The target was the immunity protein Imm1 from a Brevibacterium species.

Target sequence: MSPEHVSRMNELLAESDLVLEACAELDRGFEIAYELEGGPDGTVYWVLEFSPDAGAMFSLAPPNAADLTFFGNWAETIRSSKAVRDGDGEEPVFEMHGDSTVLTRTEDAFRAAQSAATVPVEFPDTEGFYPL

Starting minibinder: MSPAEEYREMMEAIYERLLKRLIRRFFRRRRRRRGEGLSEEEVARELRIIALALRMILWFLMNFIGSEEEYEEYERRRRRQ

A model of the two together, with the target as the first chain:
């Protein structure tokens, strides 16, 4: 995931009133991290933060104190994602550590974020995911 | 229909297919353990957590596969072995 991609996602999140409104209902900030080992430059981190005051944001920096962390392997994740899109793969193997009830507590904020940042700015050309 | 709508429909279909697999696996594991002590409410909460985790993982994965360049570099490294 490139810094340009993260910046674009964060622009979409920041522009969404739905995200801001859903986050405002939270009683505190939440941090959910994704940790992928064996990436091109070592361990890859994707951090999703929800803040009552600031909405939702992605970060590529290691988390400070994640409430919930998903662990996986970079290469397996890429390969599994492409296989899943072809219709017959299994999901990547992930371990989930921490307080999984955070997912239910942040559901509205996450659903809003998914709606805002799933608009295909970076995905309209799926042919780019599969070398010929 | 727009490319954005087609993409969203594809993502929902993938989510539903994988969720069915995870739900079947959850009940298979529970049957092997003879349903130790979980109430109907606890089962519903666990399934909701599984569903939310899968949706977040898929959303994250779809944003993760952002550029052909990253995938091509990964494949080149593998082929050198």
């Amino acid at each position: 995931m490139s810094p340009e991609h993260v910046s674009r996602m964060n622009e979409l999140l920041a522009e969404s009133d739905l995200v801001l409104e859903a986050c405002a209902e939270l009683d505190r900030g939440f941090e959910i991290a994704y940790e992928l080992e064996g990436g091109p430059d070592g361990t890859v981190y994707w951090v999703l933060e929800f803040s009552p005051d600031a909405g939702a944001m992605f970060s590529l920096a290691p988390p400070n104190a994640a409430d919930l962390t998903f662990f996986g392997n970079w290469a397996e994740t890429i390969r599994s994602s492409k296989a899943v899109r072809d219709g017959d793969g299994e999901e990547p193997v992930f371990e989930m550590h921490g307080d999984s009830t955070v997912l239910t507590r942040t559901e509205d904020a996450f659903r809003a974020a998914q709606s805002a940042a799933t608009v295909p700015v970076e995905f309209p050309d799926t042919e780019g995911f599969y070398p010929l | 229909m727009s490319p954005a709508e087609e993409y969203r429909e594809m993502m929902e279909a993938i989510y539903e297919r994988l969720l069915k697999r995870l739900i079947r696996r959850f009940f298979r594991r529970r049957r092997r353990r003879r349903g130790e002590g979980l109430s109907e409410e606890e089962v519903a909460r666990e399934l909701r957590i599984i569903a939310l985790a899968l949706r977040m993982i898929l959303w994250f994965l779809m944003n993760f596969i952002g550029s052909e360049e990253e995938y091509e570099e990964y494949e080149r490294r593998r082929r050198r072995q």

All structures and binding outcomes here were predicted by computation, and none came from an experiment.

The first variant, R55Y, ranked lower than the starting design. In the binder's second helix, R55 had rested against target F110, R111 and Q114. Tyrosine removed a positive charge from beside target R111, but the complex could no longer be modelled reliably, leaving the cause unclear.

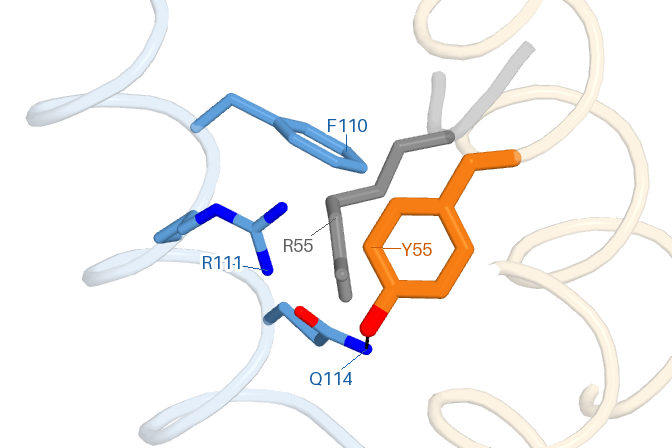
R55Y near target F110, R111 and Q114, with the old side chain gray, the new one orange and target residues blue. Here and below, any dashes link polar atoms that lie close in one sampled model; some don't hold up in repeat predictions, and the text doesn't count them.

L52H was predicted to diminish binding. Also in the second helix, L52 had lain against target L103, T104 and E107. No dependable placement emerged for the variant, though a polar ring may be a poor substitute for leucine beside target L103.

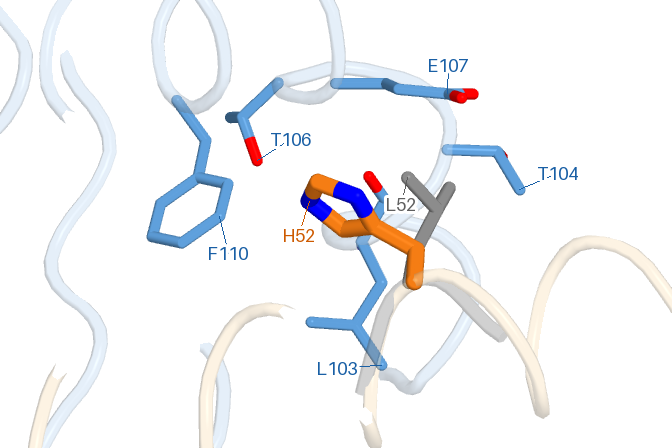
L52H beside target L103, T104, E107 and F110.

I14M with W59H scored below the starting design. I14, in the first helix, had touched target V84. W59, in the second, had filled a largely hydrophobic site including target M9, L48, F58 and F110 and hydrogen-bonded to target T118. Histidine probably could not fill that space, but the binding mode was uncertain and neither replacement was tested alone.

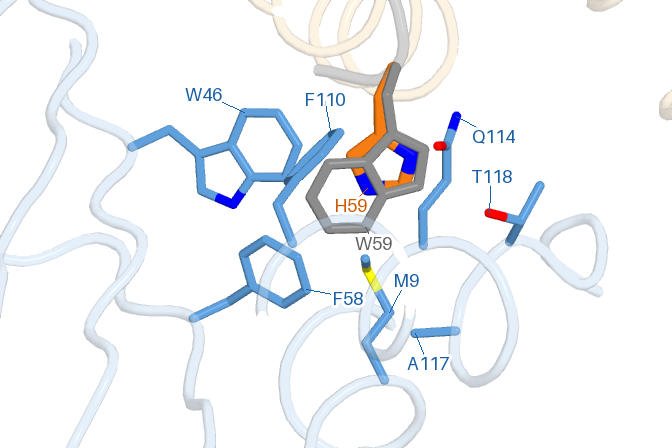
W59H among target M9, F58, F110 and T118.

The calculation disfavored A53M, F60Y and E68G together. In the second helix, M53 kept alanine's contact with target F70, and Y60 stayed among target Y34, W46 and F58. Position 68, in the third helix, had no lasting contact before or after. The binder shifted, and its I57 left target F70. Crowding by methionine, a buried hydroxyl or a glycine-weakened helix could each have contributed.

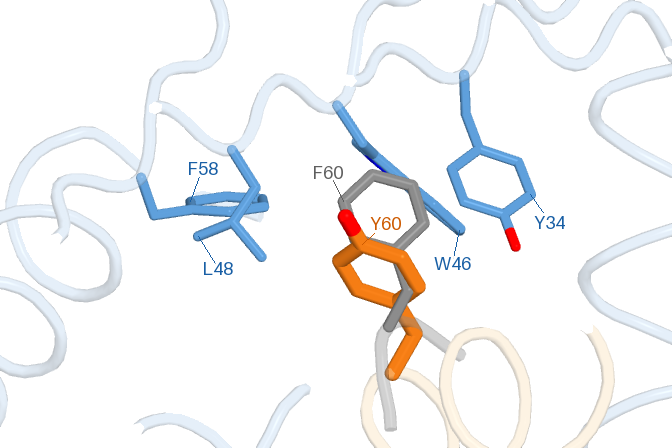
F60Y among target Y34, W46, L48 and F58.

I65S left the ranking essentially unchanged and was not kept. In the loop after the second helix, isoleucine had leaned on target S81 and K82, whereas serine only grazed the surface. The binder settled differently, trading some contacts for others, which suggested that a hydrophobic side chain was dispensable here.

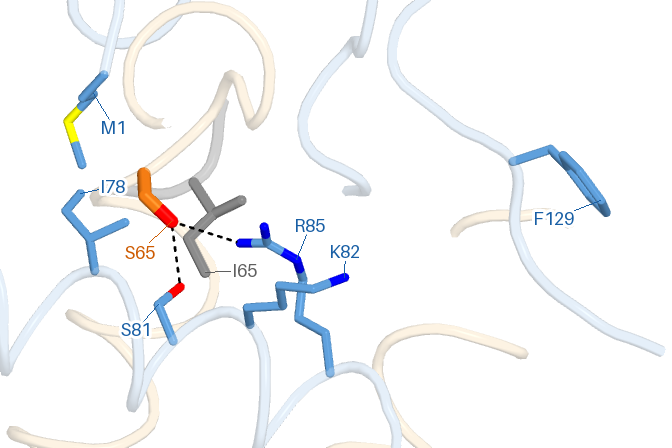
I65S near target M1, S81, K82 and R85.

A variant combining F60I, M62Q and F64M ranked lower. F60 had sat in the target's aromatic pocket, M62 against target R85, and the loop residue F64 among target M1, W46, W74 and I78. Removing both rings may have cost too much hydrophobic contact, although the new complex was too uncertain to interpret.

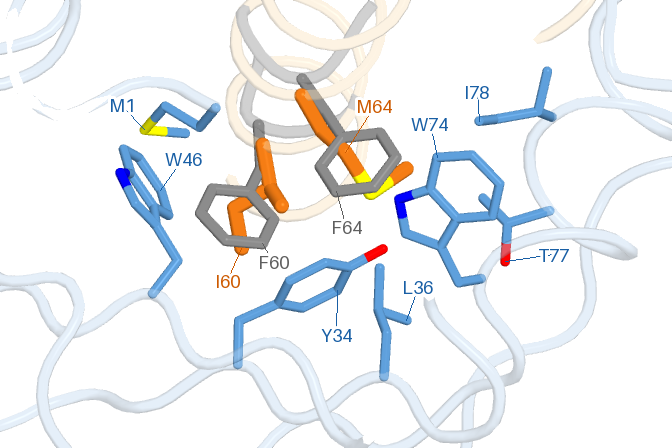
F64M and F60I near target Y34, W46, W74 and I78.

F60L on its own scored below the starting design. Leucine still reached target W46 but lost target Y34 and F58, and the binder moved. The pocket appeared to need the broad, flat ring of phenylalanine.

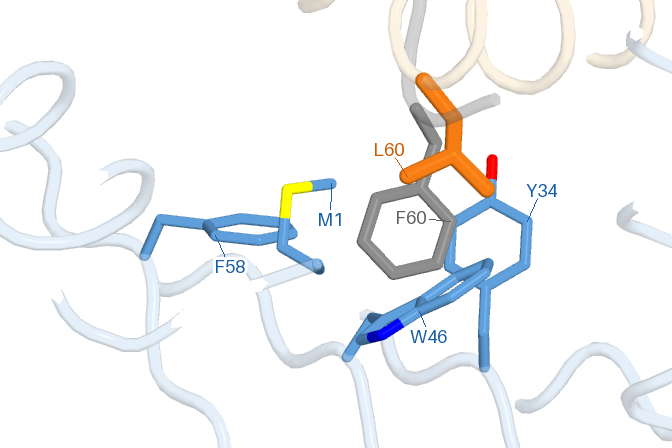
F60L beside target Y34, W46 and F58.

Together, R30L, M62E and N63Q were predicted to boost binding, and this variant became the working design. At the end of the second helix, Q63 kept asparagine's contact with target M9, reached target M1 and hydrogen-bonded to target H5. E62 gave up methionine's contact with target R85 and just brushed target V121, while position 30, in the first helix, stayed off the interface. As the binder shifted, its F60 gained target L36. Glutamine's longer reach was a plausible explanation, but its effect was never isolated.

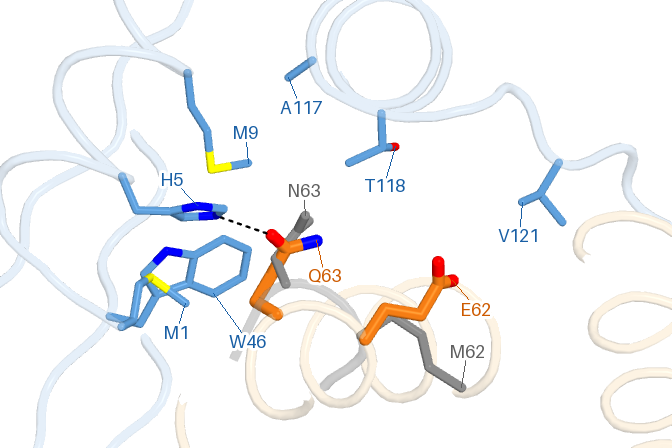
N63Q and M62E near target M1, H5, M9 and V121.

I14M, Y15M and L22H, all in the first helix, ranked far lower than the working design. M14 added target R85 to isoleucine's contact with target V84, H22 remained against target E91, and position 15 made no stable contact either way. These local changes did not account for so large a drop. Packing between the binder's own helices may have suffered, since the binder moved and its I57, L61 and F64 lost contacts.

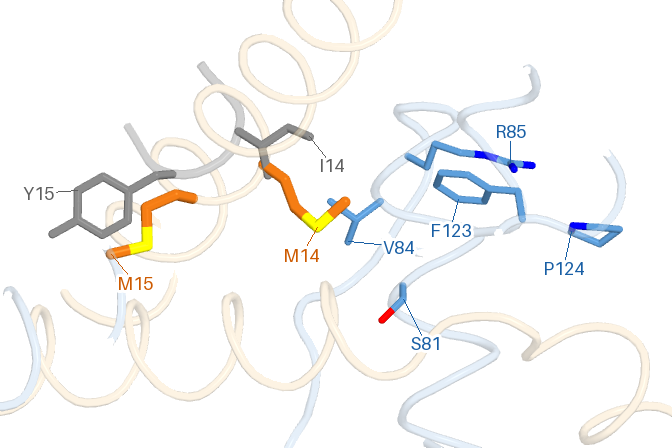
I14M and Y15M near target V84, R85 and F123.

The calculation strongly disfavored W59S with F60I. Serine lost tryptophan's hydrogen bond to target T118 and nearly all its packing, only skimming target F110 and Q114. I60 retained target Y34 and W46 but lost target L36 and F94. Shrinking these neighboring aromatics probably left the center of the interface underfilled.

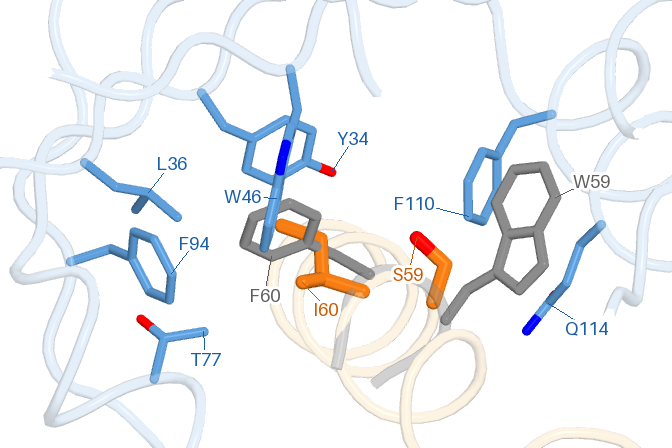
W59S and F60I near target Y34, W46, F94 and F110.

M56H scored above the working design and was carried forward. Midway along the second helix, histidine kept methionine's contacts with target F70, L103 and F110 and the backbone hydrogen bond to target Y34, but lost target I32. Elsewhere, binder L18 reached target E90 and binder L61 reached target V84. A compact ring may suit these aromatic neighbors, though the local contacts offered no clear explanation.

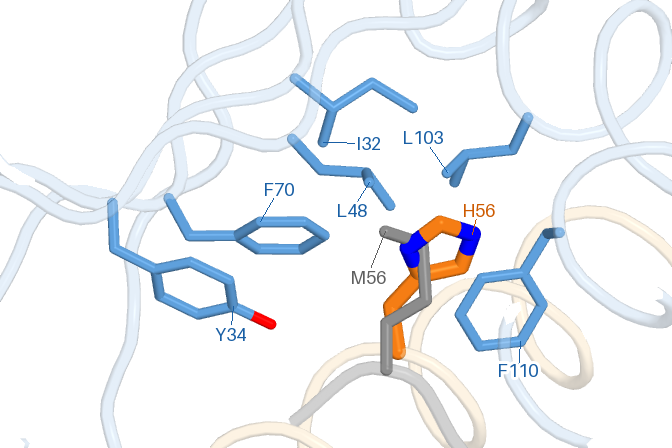
M56H among target I32, Y34, F70, L103 and F110.

R17W with L52E was predicted to diminish binding sharply. In the first helix, W17 lay against target G89 and E90 but lost arginine's hydrogen bond to the G89 backbone. E52 formed a salt bridge with target R111, yet placed a negative charge next to target E107 and a polar group against target L103. That mismatch would fit the earlier L52H result, although R17W may have shared the cost.

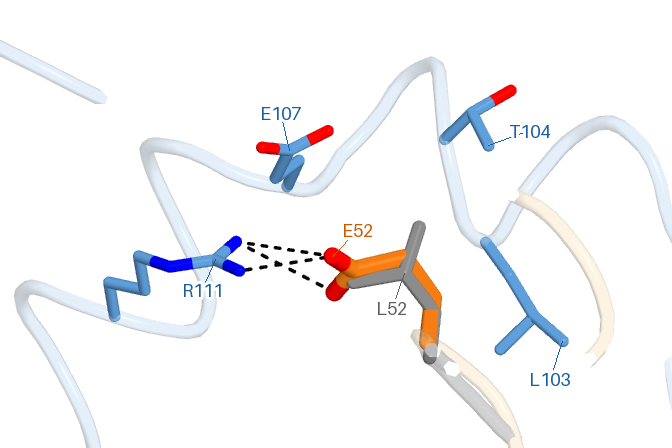
L52E beside target L103, T104, E107 and R111.

Y7L, F64S and I65G ranked about level with the working design and were not adopted. Position 7, in the first helix, was not engaging the target with either residue. In the loop, S64 lost phenylalanine's contacts with target L36, T77 and I78, and G65 lost isoleucine's hold on target S81 and R85. New contacts from binder F60 to target L36 and from binder Q63 to target T118 and V119 may have compensated.

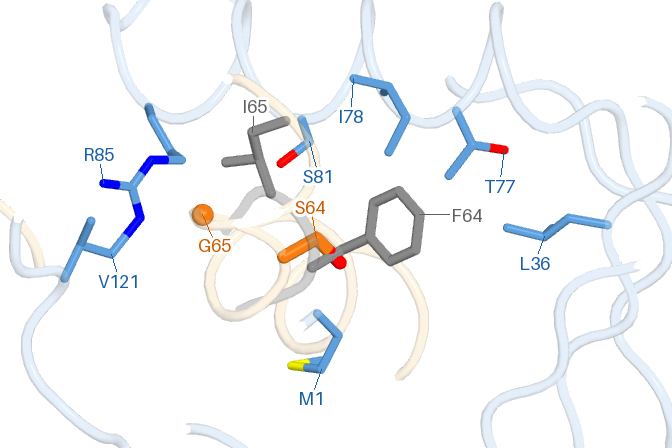
F64S and I65G near target M1, L36, I78, S81 and R85.

The pair Y7H and F64W scored lower. H7 picked up target F123, and W64 kept most of phenylalanine's partners while exchanging target S81 for W74. The binder shifted, however, and its M11 lost target V84 and its I14 lost target G87. Either the bulkier ring or the new histidine contact could have displaced the first helix.

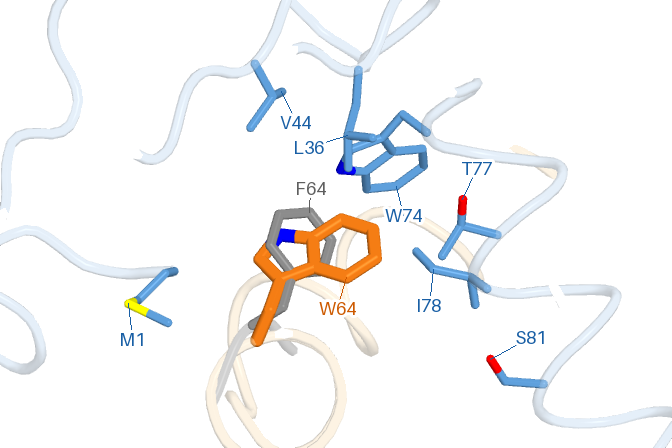
F64W among target M1, L36, W74, T77 and I78.

Y74W made no appreciable difference to predicted binding and was set aside. In the binder's third helix, tyrosine had touched target W74 and A75, while tryptophan touched only A75. The larger ring evidently found nothing more to cover.

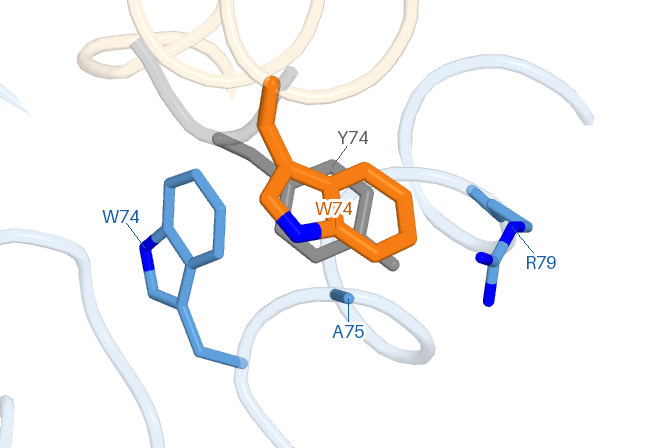
The binder's Y74W near target W74, A75 and R79.

L54Q with G66L was favored by the calculation and became the working design. In the loop, G66 had made only glancing contact with target M1, whereas leucine nestled against target I78, F129 and Y130. Q54, in the second helix, came lightly against target P92, where leucine had made no lasting contact. Covering the hydrophobic patch with L66 was the likelier source of the gain, though the replacements were not separated.

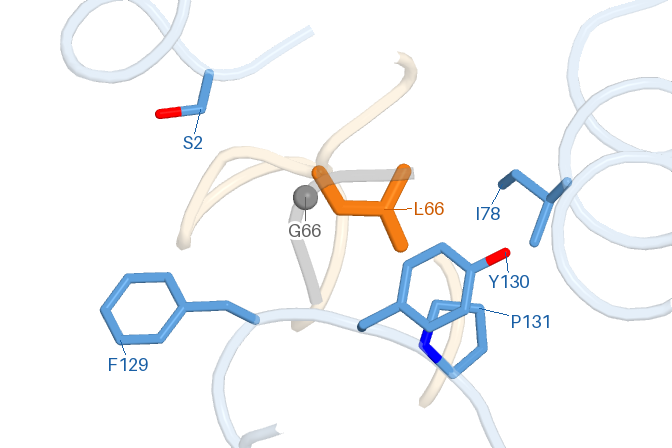
G66L beside target I78, F129, Y130 and P131.

This last variant was the best overall, carrying R30L, L54Q, M56H, M62E, N63Q and G66L. It ranked far higher than the starting design, and its interface was predicted with confidence.

Final design: MSPAEEYREMMEAIYERLLKRLIRRFFRRLRRRRGEGLSEEEVARELRIIALAQRHILWFLEQFILSEEEYEEYERRRRRQ

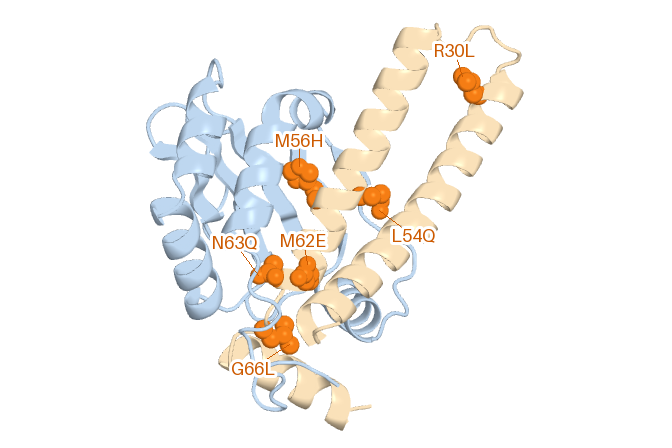
The final complex, with the target pale blue, the binder pale orange and side chains that differ from the start as orange spheres.

Overall, the predictions favored a binder whose second helix filled the target's hydrophobic sites with large aromatics: W59 against target M9, F58 and F110, and F60 against target Y34, W46 and F94. Beside them, they favored leucine at 52 against target L103 and histidine at 56 between target F70 and F110. Glutamine at 63, hydrogen-bonding to target H5, and leucine at 66, covering target I78, F129 and Y130, were each favored as part of a combination. At the edges, the final model retained salt bridges from binder R25 to target E91 and from binder R48 to target E107.

The calculation tolerated small residues at binder positions 64 and 65. It disfavored variants with smaller side chains at 59 or 60, histidine or glutamate at 52, or tyrosine at 55. Variants carrying tyrosine at 60, tryptophan at 64 or methionine at 14 also ranked lower, though always alongside other replacements.